Shaping a nanobody against Shigella SpaK

A tyrosine on one helix of SpaK, a surface presentation of antigens protein from Shigella sonnei, sits beside a patch of leucines and isoleucines. This is the site our nanobody is modelled against. Structures here are computed, and so is every verdict on whether a substitution helps, hurts or leaves binding alone.

Target sequence: MSNINLVQLVRDSLFTIGCPPSIITDLDSHSAITISLDSMPAINIALVNEQVMLWANFDAPSDVKLQSSAYNILNLMLMNFSYSINELVELHRSDEYLQLRVVIKDDYVHDGIVFAEILHEFYQRMEILNEVL

Starting nanobody: QVQLVESGGGLVQAGGSLRLSCAASGRTDDIFATGWYRQAPGKQRELVAAIAMFSITKYGDFVKGRFTISRGNAKNTVYLQMNSLSVEDTAVYYCAARVTAESRLNFDNPDAMDYWGQGTQVTVSS

Here is the predicted structure of the unmutated complex.
Amino acid sequence: MSNINLVQLVRDSLFTIGCPPSIITDLDSHSAITISLDSMPAINIALVNEQVMLWANFDAPSDVKLQSSAYNILNLMLMNFSYSINELVELHRSDEYLQLRVVIKDDYVHDGIVFAEILHEFYQRMEILNEVL
Amino acid sequence: QVQLVESGGGLVQAGGSLRLSCAASGRTDDIFATGWYRQAPGKQRELVAAIAMFSITKYGDFVKGRFTISRGNAKNTVYLQMNSLSVEDTAVYYCAARVTAESRLNFDNPDAMDYWGQGTQVTVSS
């Protein structure tokens, strides 16, 4: 059973990547931590079933756009994500959102320097998705 | 593992503008942050502008809104747009990249950067 201080983990990670902690909102221990971004959906971070989860909610694309981007989306989803419990970044669809999601292996949630690498890779996946939608 | 190549330097009259480019190659997916630093003769290398993850930017105090750092559409290129140049801006301008997730990243400390370009000369004539 891991003892995770999620707020401290995220703050340490932001210092490692040179970002001010002011971009964090909702530092409540009972809700998701949110990293606000300028031209993309926020990154959400929370403990879910005692595991660290990251997700971002993109506006659901039209069926036409989804069809035209399907090959690029498939290639994105086929990329391995070694920090994830299932080695993948997941894509979940609802009426409102196309959600990019990952659950992080327990090995990587205790060191802000390592978690900075995870934020980096997740953000890169977000950039790819943002360009193809 | 990461190579950085600057371009766009040269001679310009005071009040003029230049745009510097930094092209990265190699393992560019590892780059957390890219910065522009400058060094005038007899002075220490100093931060001009940096762009971190999430497109967060930081500028040296002397910039005072005259310069803008940005990423190109080809994600491996970072630009420095320099406007309202003065003689005090004459220096060699270096591109630098941070790839190592070590302790705290302080852009004001050039030693925090892992890779450096060869530099491009900017000369502002009066």

Numbering runs sequentially along each chain, not by an antibody scheme, and residues are the nanobody's unless assigned to the target. Of its three binding loops, CDR2 sets Phe54 between the hydrophobic patch and that tyrosine, target Tyr123. CDR1 meets the same helix, while CDR3 runs along target Phe15 to Gly18.

Q: What does Met53→Val + Phe54→Tyr + Ile56→Tyr do?

A: It is predicted to impair binding severely, leaving no reliable pose. These CDR2 residues originally cover a largely nonpolar surface, including target Ile17, Pro20 and Leu37. Burying a hydroxyl at position 54 may be costly, but no single substitution can be blamed.

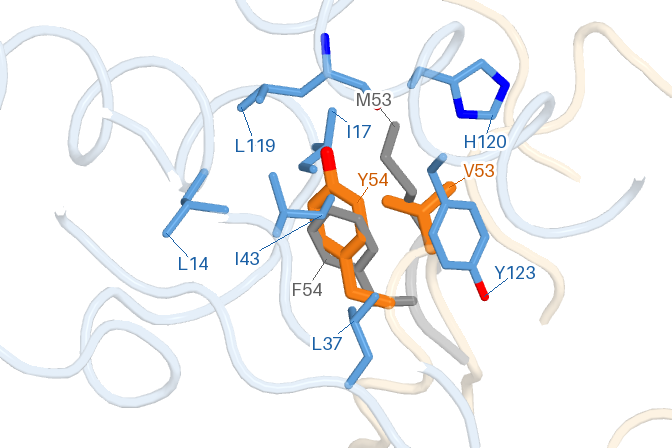
Phe54→Tyr and Met53→Val, old side chains gray and new ones orange, with target Ile17, Leu37 and Tyr123 in blue. In every panel, a dashed line is a polar contact in that particular model; the text counts only contacts that most of the models share.

Q: How about Phe54→Ile + Val99→Asn + Ala101→Arg?

A: This variant is far less likely to bind, by the model, and cannot be placed with confidence. Val99 has no stable contact to lose, and Ala101 touches target Glu117. Removing the well-packed Phe54 ring is one plausible cause.

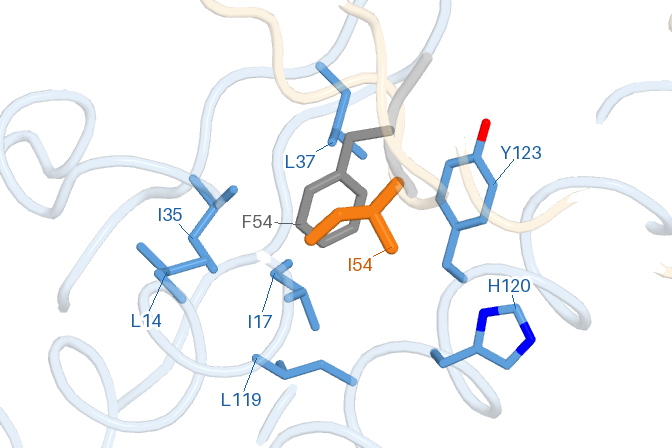
Phe54→Ile among target Leu14, Ile35, Leu37 and Tyr123.

Q: What happens with Asp29→Ser in CDR1?

A: Predicted binding improves, making this the best design so far. Both residues hydrogen-bond to target Gln124 through their backbone, so that contact doesn't explain the gain. Shedding a negative charge near an acidic target may help.

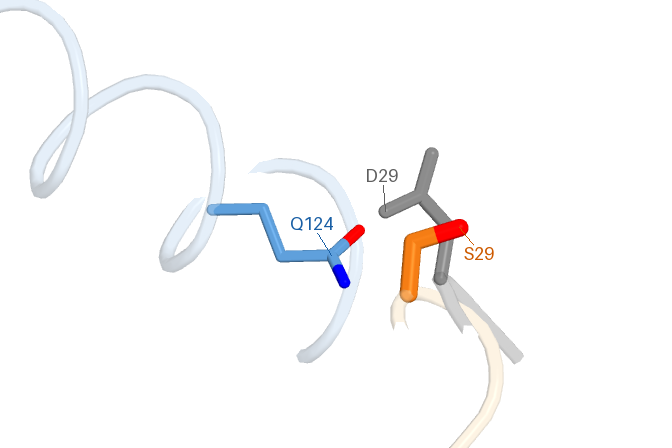
Asp29→Ser beside target Gln124.

Q: And next door, Asp30→Ser?

A: The model sees little difference, so Asp30 stays. Either side chain only grazes target His120, which suggests a position peripheral to the interface.

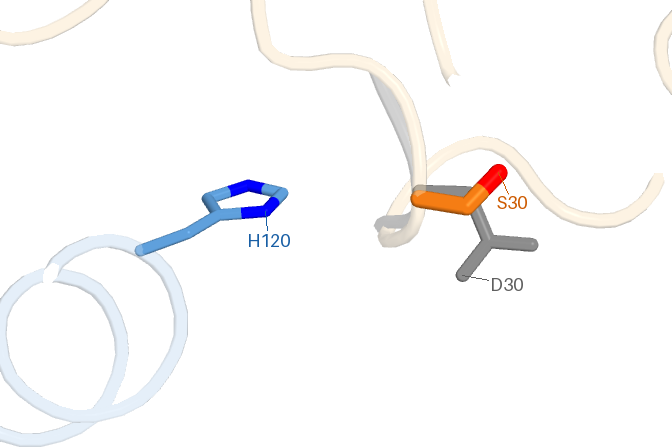
Asp30→Ser near target His120.

Q: How does Ala101→Asp in CDR3 fare?

A: Predicted binding drops sharply, and no dependable pose remains. The alanine lies near target Glu117, so a carboxylate here probably meets repulsion, along with the cost of losing its surrounding water.

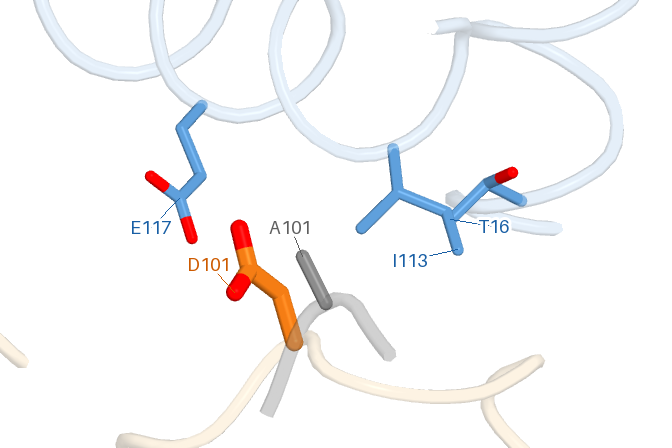
Ala101→Asp with target Thr16, Ile113 and Glu117.

Q: What does Met53→Ile do?

A: It is predicted to impair binding. Isoleucine keeps methionine's contacts with target Ile17, His120 and Tyr123, but Phe54 loses target Ile17 and Phe107 loses target Gly18. The stiffer, branched side chain may shift the packing around it.

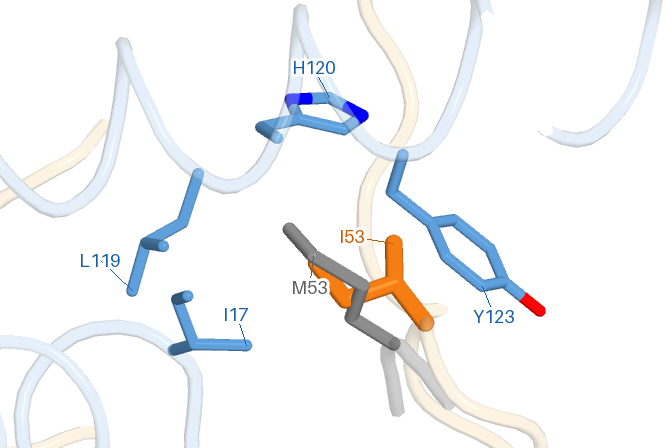
Met53→Ile against target Ile17, His120 and Tyr123.

Q: What about Leu105→His in CDR3?

A: By the model, this variant is less likely to bind. Leucine rests on target Ile17 and Gly18 and shares a backbone hydrogen bond with target Phe15. Histidine holds no lasting contact, perhaps because it is too polar for this spot.

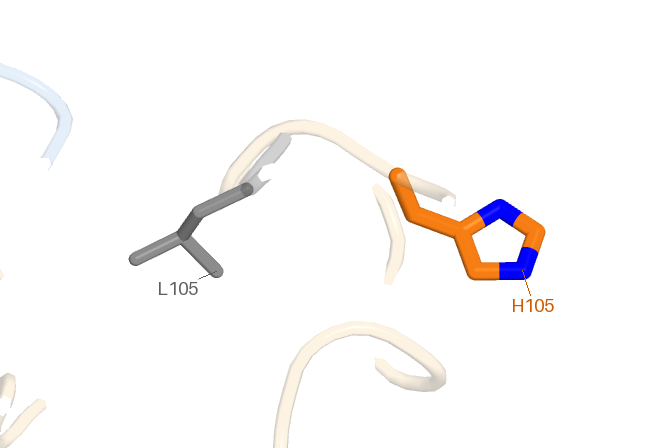
Leu105→His, with the old binder laid onto the new pose and no target residue close enough to draw.

Q: What follows from Ile56→Phe + Arg98→His + Leu105→Phe?

A: The trio is predicted to improve binding and is carried forward. Phe56 covers target Cys19 and Pro20, where isoleucine by now reaches only the cysteine. His98 turns arginine's faint touch on target Thr16 into a hydrogen bond to its backbone. Phe105 keeps only target Gly18 of leucine's contacts. The credit cannot be divided among them.

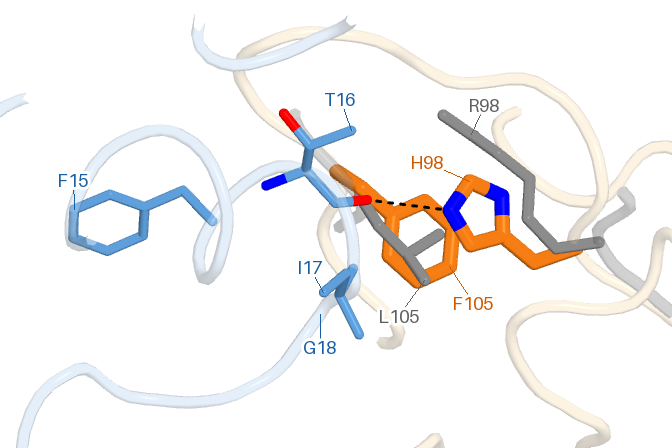
Leu105→Phe and Arg98→His along target Phe15, Thr16, Ile17 and Gly18.

Q: How does Met53→Ala + Val99→Thr + Ser103→Lys compare?

A: It is far less likely to bind, by the model, which finds no convincing pose. Alanine removes most of the side chain lying against target Ile17, His120 and Tyr123, while lysine brings a charge to where Ser103 touches target Ile113. Either could contribute.

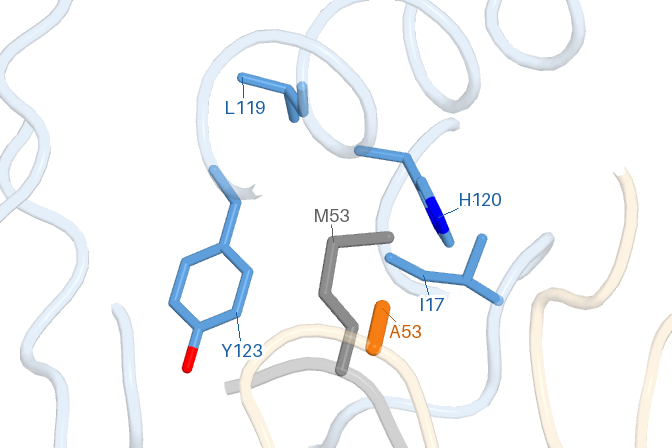
Met53→Ala with target Ile17, His120 and Tyr123.

Q: What does Phe54→Trp do?

A: It greatly impairs predicted binding, and the pose becomes uncertain. Phenylalanine nestles among target Leu14, Ile23, Ile35, Leu37, Ile43 and Tyr123. This pocket seems particular about shape, with too little room for a double ring.

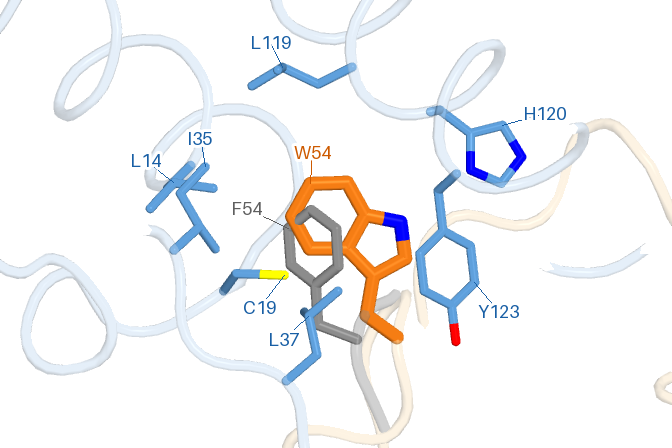
Phe54→Trp among target Leu14, Ile35, Leu37 and Tyr123.

Q: And Ala101→Trp?

A: Predicted binding is about unchanged, so the substitution is not kept. Alanine touches target Ile113, whereas tryptophan spreads over target Thr16, Ala116, Glu117 and His120. Ile31 and His98 lose their hydrogen bonds to the target, which may cancel the added packing.

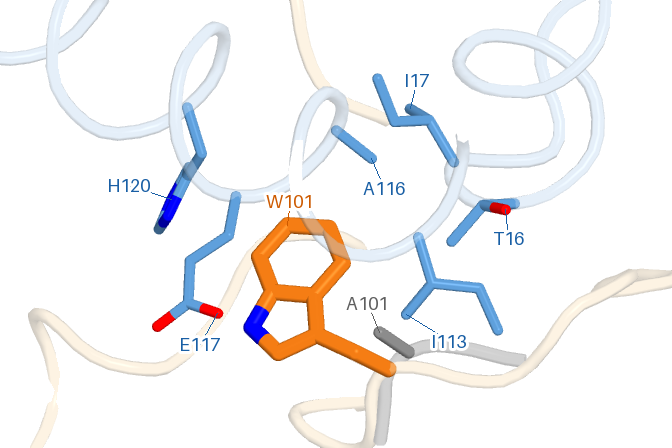
Ala101→Trp with target Thr16, Ala116, Glu117 and His120.

Q: What happens with Phe56→Asn?

A: Binding becomes less likely, by the model. Asparagine keeps target Pro20 but trades target Cys19 for target Ile23. A small polar amide is probably a poorer cover for this nonpolar stretch than a phenyl ring.

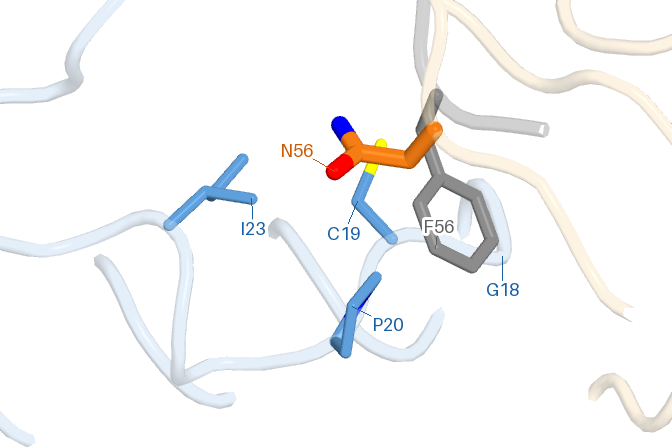
Phe56→Asn near target Cys19, Pro20 and Ile23.

Q: What about Met53→Ile + Ala101→Leu + Phe107→Tyr?

A: Together they are predicted to improve binding, giving a new best design so far. Leu101 keeps alanine's contact with target Ile113 and adds target Thr16, Ile17, Ala116 and Glu117. Tyr107 still lies on target Gly18 and gains a hydrogen bond to the backbone of target Ile17. Ile53 matches methionine's contacts. Since it was unfavorable alone in an earlier design, its partners may outweigh it, or its effect may depend on context.

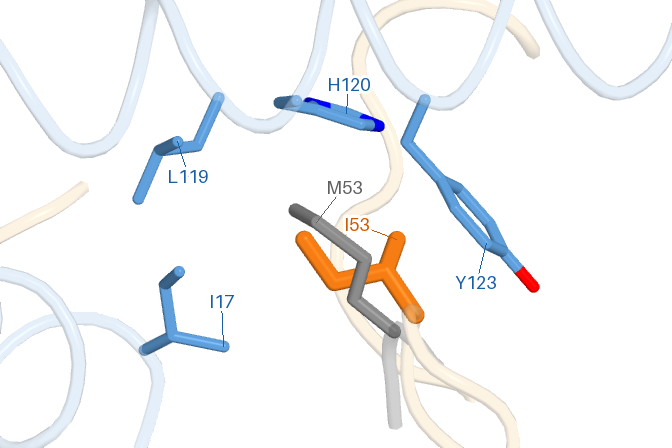
Met53→Ile beside target Ile17, Leu119, His120 and Tyr123.

Q: How does Ser55→Lys + Phe56→Leu + Glu102→Ser fare?

A: The combination impairs predicted binding. Lys55 gives up serine's contact with target Asp38 and only brushes target Tyr123. Ser102 lacks the hydrogen bond from the Glu102 backbone to target Thr16. Leu56 still covers target Cys19 and Pro20, but CDR1 loses hydrogen bonds to the helix, so the damage may be spread out.

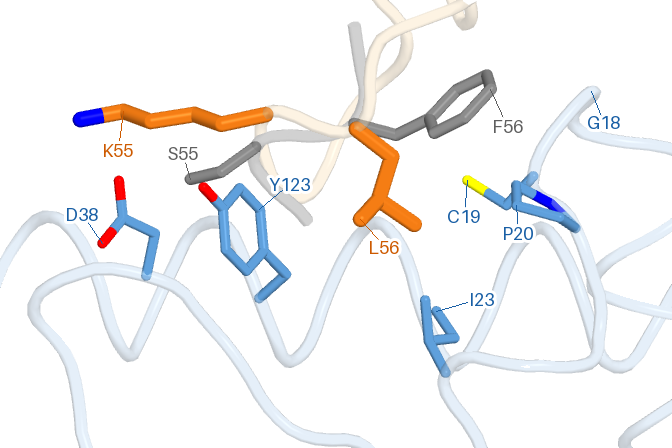
Phe56→Leu and Ser55→Lys with target Cys19, Pro20, Asp38 and Tyr123.

Q: What does Ser55→Asp do?

A: The variant is more likely to bind, by the model, and becomes the best design so far. Serine simply rests against target Asp38, while aspartate also hydrogen-bonds to its backbone. His98 and Tyr107 gain bonds to the backbone of target Ile17 and Gly18, respectively. These gains apparently outweigh having two negative charges close together.

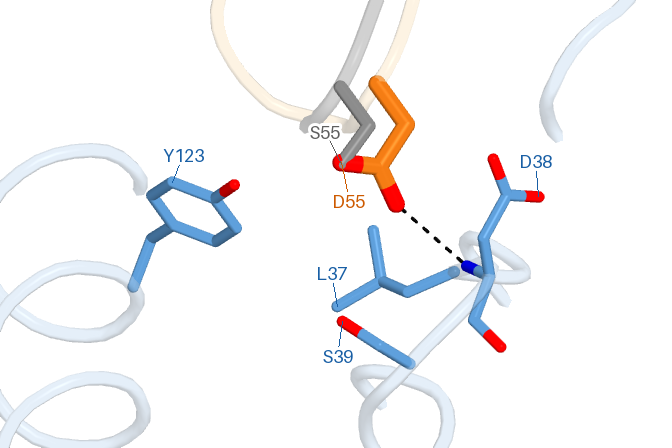
Ser55→Asp beside target Leu37, Asp38 and Ser39.

Q: What follows from Phe105→Trp?

A: Predicted binding falls steeply. Local contacts don't explain it: tryptophan keeps the backbone bond with target Phe15 and the contact with target Gly18, and adds target Ile17. Over in CDR2, however, Asp55 lets go of target Asp38 and Phe54 loses target Leu119, so the bulkier ring may shift the whole nanobody.

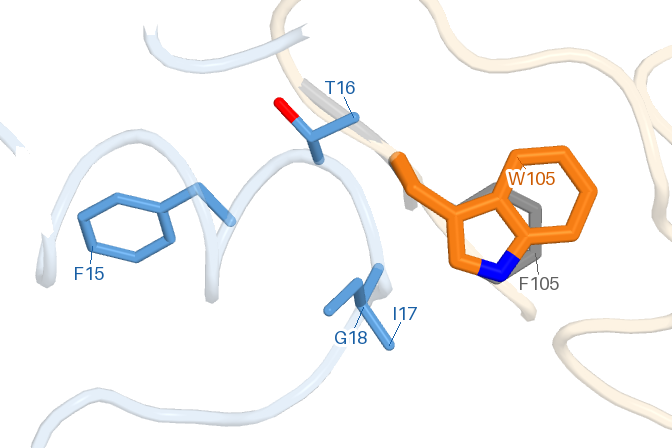
Phe105→Trp along target Phe15, Ile17 and Gly18.

Q: How about Ser29→Thr + Ile31→Leu + Asp55→Tyr?

A: This set is predicted to impair binding greatly. Thr29 keeps its backbone bond to target Gln124, and Leu31 forms one to target His120. But Tyr55 abandons target Asp38 for target Tyr123, and Phe54 loses target Ile35 and Leu119. A disturbed CDR2 is a plausible cause, though no substitution is isolated.

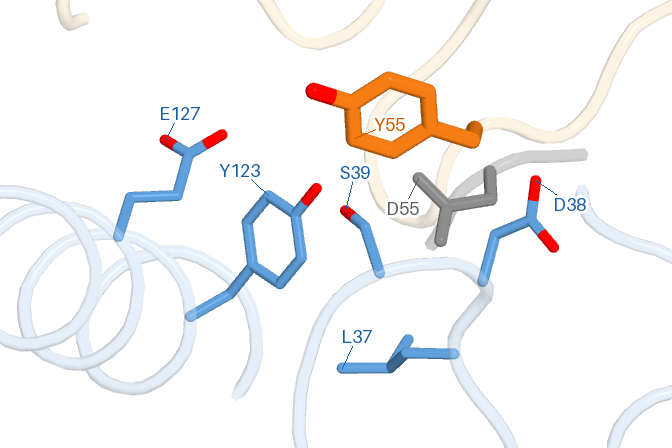
Asp55→Tyr with target Asp38, Tyr123 and Glu127.

The best design overall carries Asp29→Ser + Met53→Ile + Ser55→Asp + Ile56→Phe + Arg98→His + Ala101→Leu + Leu105→Phe + Phe107→Tyr. By the model, it is far more likely to bind than the starting nanobody, and its interface is confidently predicted.

Final sequence: QVQLVESGGGLVQAGGSLRLSCAASGRTSDIFATGWYRQAPGKQRELVAAIAIFDFTKYGDFVKGRFTISRGNAKNTVYLQMNSLSVEDTAVYYCAAHVTLESRFNYDNPDAMDYWGQGTQVTVSS

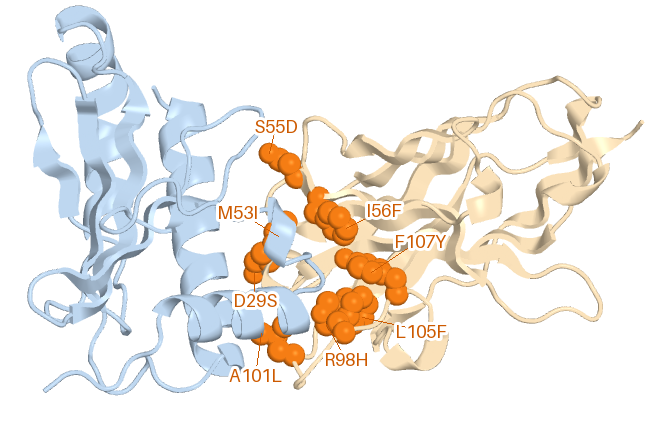
The final complex, with the target pale blue, the nanobody pale orange and side chains that differ from the start as orange spheres.

Against SpaK, the predictions favor a hydrophobic center built on Phe54, in the pocket lined by target Leu14, Ile35, Leu37 and Tyr123. Around it they favor methionine or, depending on context, isoleucine at 53, and phenylalanine at 56 over target Cys19 and Pro20. In CDR3 they favor an uncharged, nonpolar residue such as leucine at 101, and leucine or phenylalanine at 105.

The favored polar residues reach for the target's backbone: Asp55 at target Asp38, and His98 and Tyr107 along target Thr16 to Gly18, although those two were only tried in combinations. Serine is preferred to aspartate at 29. The predictions argue against tryptophan at 54 or 105, aspartate at 101, asparagine at 56 and histidine at 105, and more tentatively against other replacements for Phe54 or a small residue at 53. Extra contact at one position seems to help only when the rest of the interface stays seated.